# Designing a minibinder against a Bacillales thioredoxin

This site on thioredoxin from Bacillales posed a problem of shape and solvation. It consisted largely of loops, with methionine, proline and tryptophan side chains set among exposed backbone groups, so a binder had to cover nonpolar surface without stranding hydrogen-bonding partners.

Target sequence: MTIYHATDATFHKELQGEGLTVVNFWAPWCGPCRMFAPILEAYDATGSHDVKLIKVNVDENADTASQFGIMGIPATILFKNGEAVDKKVGVMSLEGLKQFVSQHQ

Starting minibinder, 79 residues: QNPGPYGVIFRFRPPDPRSREVVDFAEDSDSERDIDRVTEEVGRLMRRARTAEEFAREALAIARRYGLPTNVRVRIEPR

Backbone model:
Amino acid sequence: MTIYHATDATFHKELQGEGLTVVNFWAPWCGPCRMFAPILEAYDATGSHDVKLIKVNVDENADTASQFGIMGIPATILFKNGEAVDKKVGVMSLEGLKQFVSQHQ
Amino acid sequence: QNPGPYGVIFRFRPPDPRSREVVDFAEDSDSERDIDRVTEEVGRLMRRARTAEEFAREALAIARRYGLPTNVRVRIEPR
């Protein structure tokens, strides 16, 4: 599995499709975002192959961040079949992230 | 200084395009319920505030009502 890095130009295309997609909004200046990054990597490594992971740098991709009203980061939005179904602001533990996703499977 | 493991940072940039002021408001808490409430109120403030001073003052007032430790930094950034 690969964590995808979407841009304003690619985000819509990367989000298309059936299934669950986890989108993480972050920025390089955000300390908690750096704490969350290895948790996302660990989640990807658990073999949750039915779940696509996308990261969006809000400094470089302001249009996408604005589209979803991203104010505080890190922010994570869960999409199911291309529609947003849940949102969490702040760092999640690995178990918290697993639960966040599994509640919508 | 980074907030705790469930921390959130809001970066407010005033709508005046000539302003180079930036406010970083960080909240940390062991209680997810209190973080969610402060985050919701600060999010509304982000949409209505016009100056760095207004945002910093009102964000701190929100956090104080919930007794949450916070860190506010007002900075000037080059463009």
């Amino acid at each position: 599995m690969t964590i995808y890095h979407a841009t304003d130009a690619t985000f819509h295309k990367e989000l298309q499709g059936e299934g669950l997609t986890v989108v993480n909004f972050w920025a390089p200046w955000c300390g908690p975002c750096r704490m969350f990054a290895p948790i996302l990597e660990a989640y990807d490594a658990t073999g949750s192959h039915d779940v696509k992971l996308i990261k969006v740098n809000v400094d470089e991709n302001a249009d996408t961040a604005s589209q979803f009203g991203i104010m505080g980061i890190p922010a994570t939005i869960l999409f199911k079949n291309g529609e947003a179904v849940d949102k969490k602001v702040g760092v999640m533990s690995l178990e918290g992230l697993k639960q966040f996703v599994s509640q919508h499977q | 200084q980074n907030p705790g493991p469930y921390g959130v940072i809001f970066r407010f940039r005033p709508p005046d395009p000539r302003s180079r002021e930036v406010v970083d408001f960080a909240e940390d808490s062991d209680s997810e319920r209190d973080i969610d409430r402060v985050t919701e109120e600060v999010g509304r403030l982000m949409r209505r505030a016009r100056t760095a001073e207004e945002f910093a003052r009102e964000a701190l007032a929100i956090a104080r009502r919930y007794g949450l430790p916070t860190n506010v930094r007002v900075r000037i950034e080059p463009r």

All structures and effects were computed by a prediction model, with nothing measured in a laboratory.

The starting design, the initial lead, met the target mainly through its first strand. Every substitution below was in the binder, and each trial was built on and compared with the current lead.

## 1. Asn2→Asp + Tyr6→Asp

Asn2, in a loop, had no stable target contact, while Tyr6, on the first strand, grazed target Val91. The pair was disfavored by the calculation. No reliable pose emerged, and neither aspartate could be blamed individually.

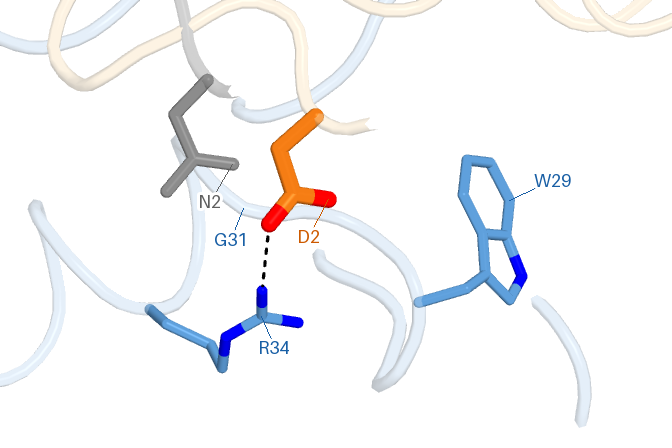
Asn2→Asp, with the old side chain gray, the new one orange, and target Trp29, Gly31 and Arg34 blue. Each close-up shows one of several predicted models, with close polar atoms joined by dashes; the text goes by what most predictions agree on, which may be fewer bonds.

## 2. Ile9→Ser + Met46→Arg

First-strand Ile9 lay against target Trp29 and Pro32 and shared a backbone hydrogen bond with Ile73. Met46, on the binder's first helix, touched target Met71. Together the substitutions were predicted to be neutral and were not kept. Ser9 retained the backbone bond and met target Cys30, while Arg46 touched Met71 and hydrogen-bonded to the target's Ile70 backbone. Binder Gly7 gained a backbone bond with target Val91, but these added contacts brought no net benefit.

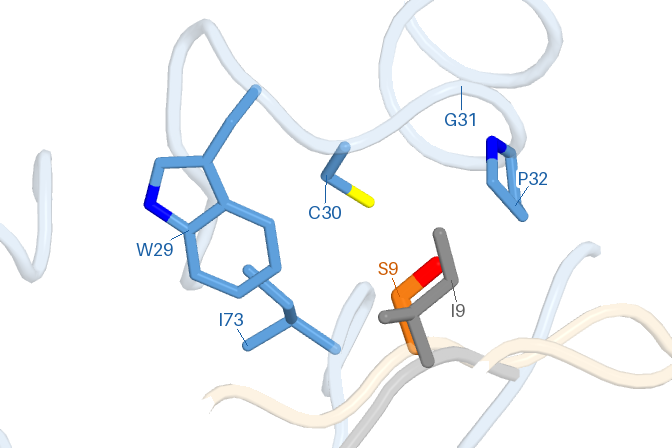
Ile9→Ser beside target Trp29, Cys30, Pro32 and Ile73.

## 3. Tyr6→Glu + Ile9→Val

Tyr6 brushed target Val91, and Ile9 engaged target Trp29, Pro32 and Ile73. This variant was less likely to bind, by the model. It could not be placed with confidence, and the separate effects remained unknown.

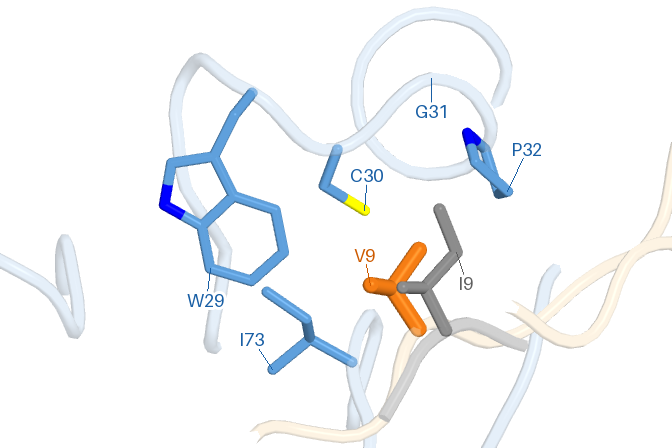
Ile9→Val with target Trp29, Pro32 and Ile73.

## 4. Tyr6→Ala + Phe10→Val

Two first-strand aromatics were replaced: Tyr6, near target Val91, and Phe10, resting on target Met71 and Gly72. The change was predicted to impair binding. No dependable pose remained, perhaps because one or both rings had supported the strand's placement.

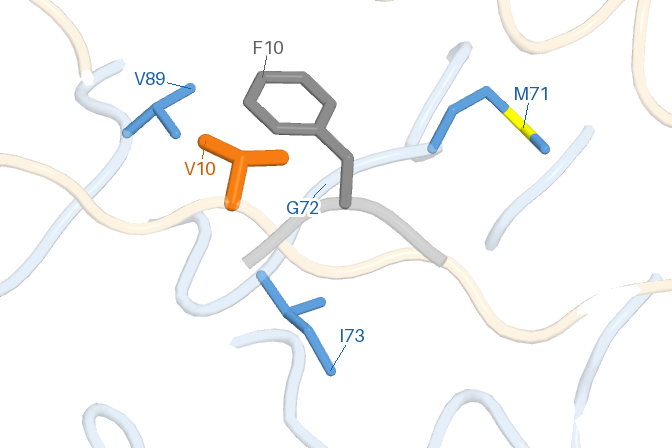
Phe10→Val near target Met71, Gly72 and Val89.

## 5. Ile9→Ala

Ile9 held its branched side chain against target Trp29 and Pro32, beside its backbone bond to Ile73. With alanine, the modelled interaction got much stronger, and this variant became the current lead. Ala9 kept that bond and contacted target Cys30 and Pro32, while binder Gly7 gained a backbone hydrogen bond with target Val91. The smaller side chain probably let the strand settle close enough to make both bonds, as serine also had.

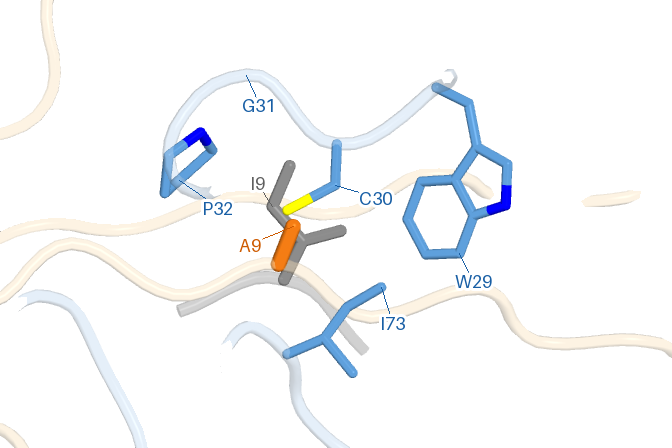
Ile9→Ala among target Trp29, Cys30, Pro32 and Ile73.

## 6. Arg11→Ile

Arg11, on the first strand, leaned on target Trp29. Isoleucine was strongly disfavored by the calculation, which found no convincing pose. Arginine's long chain and flat, charged tip can lie along an indole ring, something a short, branched residue probably could not reproduce.

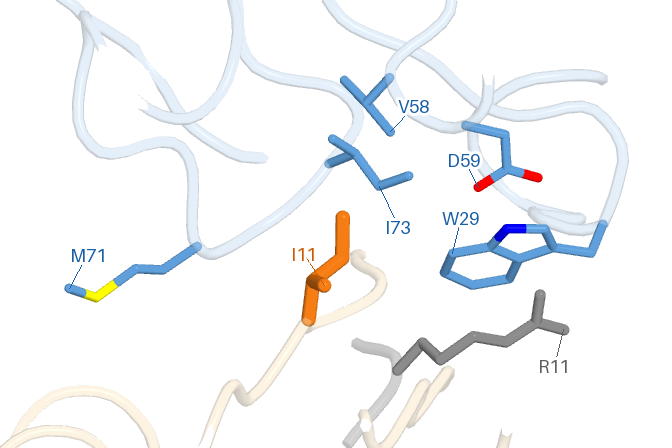
Arg11→Ile with target Trp29, Asp59 and Met71.

## 7. Val8→Thr

First-strand Val8 nestled against target Gly72, Ile73 and Gly90. The substitution was predicted to be highly deleterious, and the binder's placement became uncertain. Threonine nearly matches valine in shape, so the likely cost was burying a hydroxyl where a methyl had been.

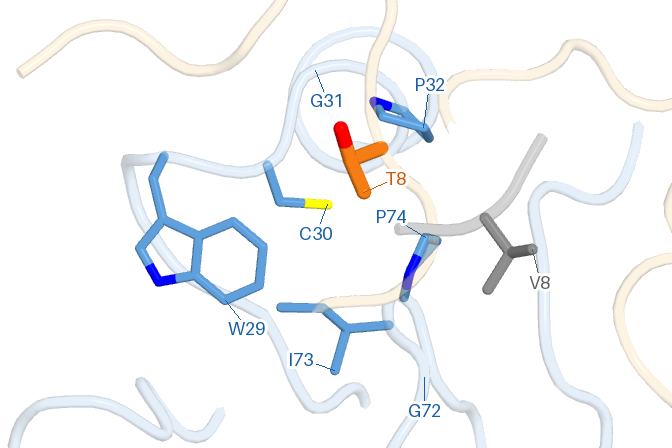
Val8→Thr overlaid on the earlier design's pose, with target Gly72, Ile73 and Pro74.

## 8. Pro3→Ala + Pro5→Thr

In the binder's opening loop, Pro3 contacted target Met35, and Pro5 skimmed target Val91 and Met92. The modelled interaction got weaker. Ala3 made no lasting contact, and Thr5 only grazed Met35 and Val91. Lost packing or a looser loop could have been responsible, but the two substitutions were not tested apart.

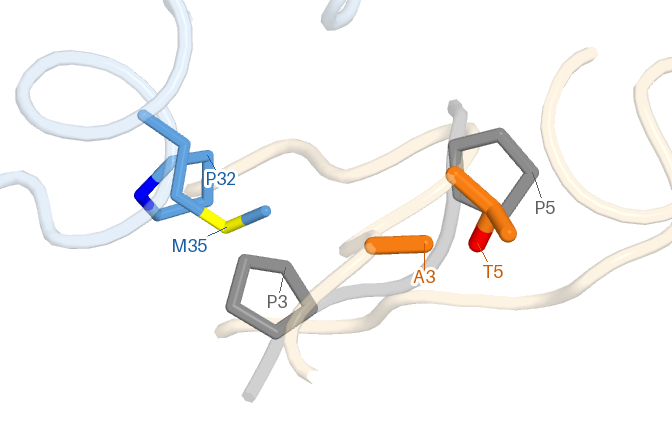
Pro3→Ala + Pro5→Thr near target Pro32 and Met35.

## 9. Tyr6→Asn

Tyr6 made only glancing contact with target Lys88, Gly90 and Val91. Asparagine left the design far less likely to bind, by the model. Asn6 brushed the same residues, though binder Val8 lost contact with target Gly90. These small shifts hardly explained so large an effect; the ring may have helped hold the binder's own strand in shape.

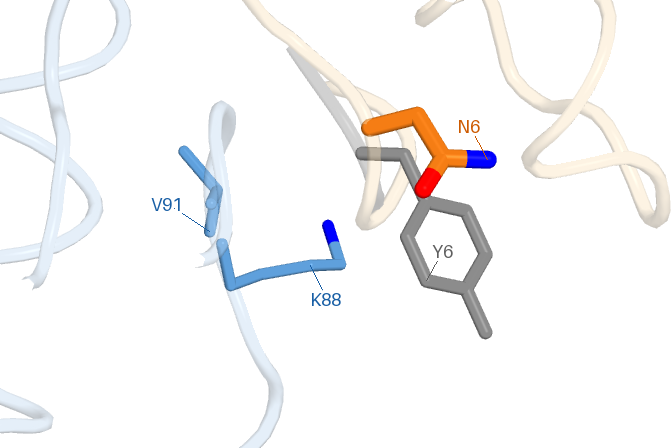
Tyr6→Asn beside target Lys88 and Val91.

## 10. Asp28→Tyr + Gly43→Glu

Asp28, on the second strand, had no persistent target contact, and Gly43, on the first helix, just reached target Met71. The pair was predicted to improve binding and joined Ala9 in the current lead. Tyr28 covered target Gly31, Pro32 and Met35, while Glu43 rested against Met71. An aromatic ring suits such a nonpolar patch, and glutamate favors a helix more than glycine does, so either or both may have helped.

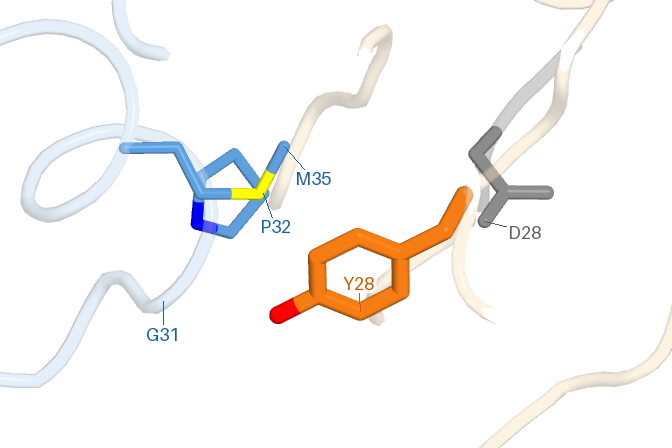
Asp28→Tyr with target Gly31, Pro32 and Met35.

## 11. Gly7→Asn + Phe10→Gly

On the first strand, Gly7 hydrogen-bonded to the backbone of target Val91, and Phe10 covered target Met71 and Gly72. The calculation heavily disfavored the combination. With no trustworthy pose, crowding at position 7 and loss of the ring both remained possible causes.

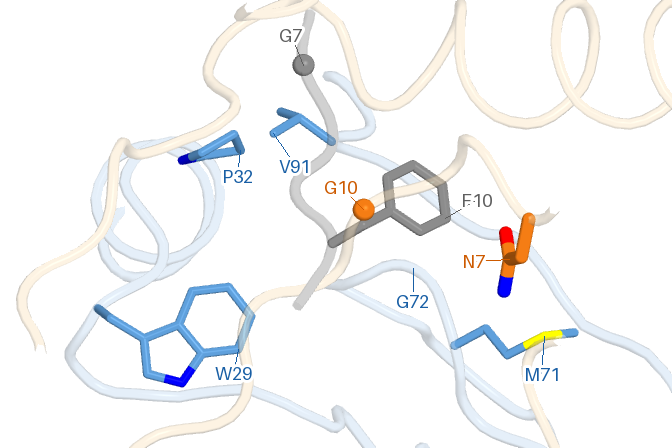
Gly7→Asn + Phe10→Gly superimposed on the earlier design's pose, with target Met71, Gly72 and Val91.

## 12. Val8→Trp

In the current lead, Val8 sat on target Gly72 and Gly90. Tryptophan was predicted to be deleterious. Trp8 kept the Gly72 contact but met Val89 in place of Gly90, suggesting that the indole was too bulky for valine's seat against the target backbone.

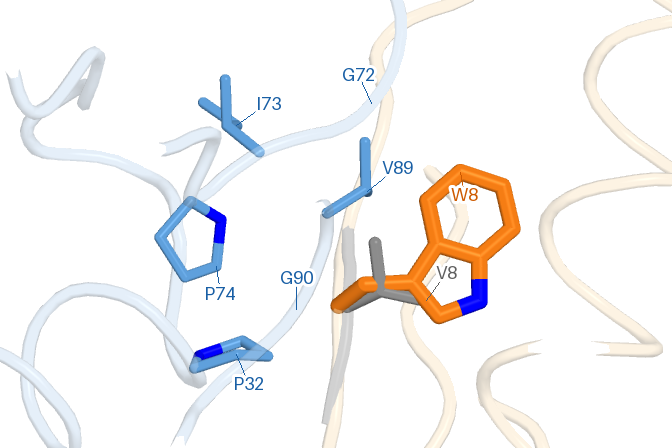
Val8→Trp among target Gly72, Val89 and Gly90.

## 13. Tyr6→Asn + Val8→Glu

Tyr6 lightly touched target Met35, Val91 and Ser93, while Val8 lay on target Gly72 and Gly90. The pair was predicted to impair binding severely, and no reliable pose was found. Burying a carboxylate was plausibly costly, but Tyr6→Asn alone had already carried a large penalty.

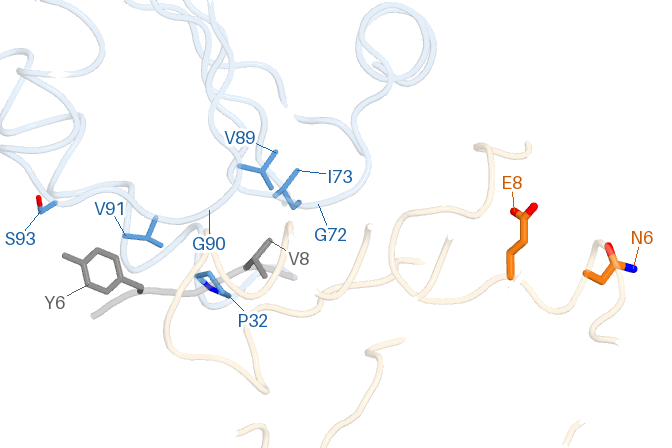
Tyr6→Asn + Val8→Glu placed on the earlier design's pose, with target Gly72, Gly90, Val91 and Ser93.

## 14. Ala9→Ser

Ala9 touched target Cys30 and Pro32 and bonded to the Ile73 backbone. Serine was predicted to be neutral, so alanine stayed. Ser9 preserved the bond and contacted target Trp29 and Cys30, implying that small size mattered more here than polarity. Met46→Arg may therefore have offset a gain from serine in trial 2, although it was never tested alone.

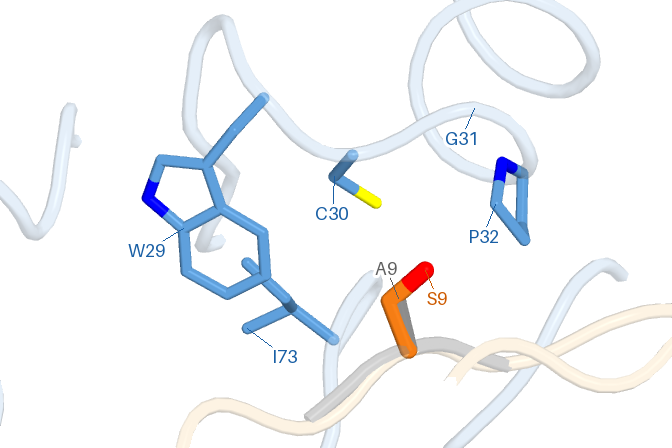
Ala9→Ser beside target Trp29, Cys30, Pro32 and Ile73.

## 15. Gly7→Leu

Gly7 engaged target Val91 through a backbone hydrogen bond. With leucine, the modelled interaction got far weaker. Leu7 kept the bond and added packing against Val91, but binder Val8 traded target Gly90 for Val89, and binder Tyr28 lost target Pro32 and Met35. The added bulk probably levered the binder out of position.

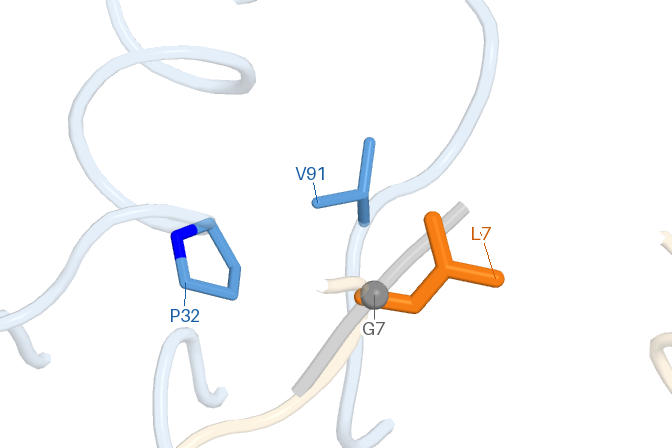
Gly7→Leu with target Pro32 and Val91.

## 16. Phe10→Trp

Phe10 lay over target Met71 and Gly72. Tryptophan left the modelled interaction about the same and was not adopted. Trp10 touched the same residues, and binder Glu43 gained a hydrogen bond to the backbone of target Gly72. The position apparently had room for either ring.

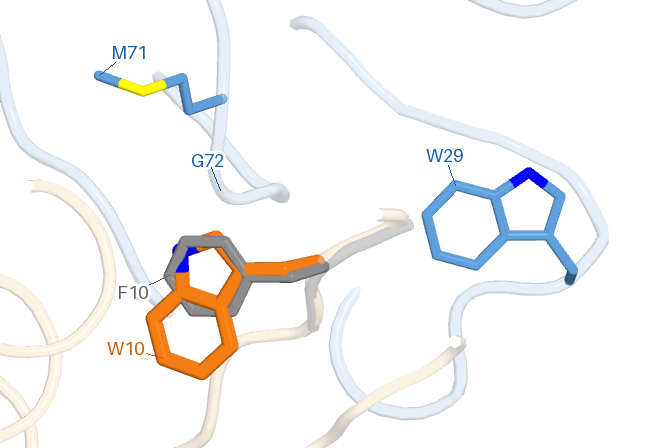
Phe10→Trp near target Trp29, Met71 and Gly72.

## The overall lead and what the predictions favored

The best design came from trial 10 and carried Ile9→Ala + Asp28→Tyr + Gly43→Glu. It was far more likely to bind than the start, by the model, and its interface was predicted with confidence.

Final sequence: QNPGPYGVAFRFRPPDPRSREVVDFAEYSDSERDIDRVTEEVERLMRRARTAEEFAREALAIARRYGLPTNVRVRIEPR

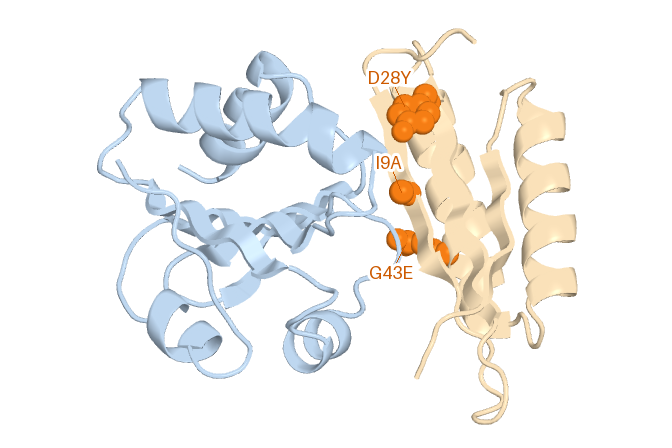
The final complex, with the target pale blue, the binder pale orange and the side chains that differ from the start as orange spheres.

The predictions favored a binder strand lying close to the target, with backbone hydrogen bonds from positions 7 and 9 to target Val91 and Ile73. They preferred glycine at 7, compact nonpolar valine at 8, and alanine or serine at 9. Phenylalanine or tryptophan suited position 10, over target Met71 and Gly72, and arginine suited position 11, against target Trp29. Binder Tyr6 was worth retaining despite its sparse contacts, as was the Pro3 and Pro5 pair.

Around that strand, the calculation favored Tyr28 and Glu43 together, on the target's Pro32 and Met35 patch and its Met71, respectively. The binder's helix also placed Met46 and Arg47 on target Met71 and Thr39 on target Val89, while its Glu32 and Asp36 formed salt bridges with target Lys88. None of these helix contacts was tested in isolation.

The changes to avoid, by the model, were bulk at binder positions 7 and 9, a polar or oversized side chain at 8, a small polar replacement for Tyr6, and a short, branched one for Arg11.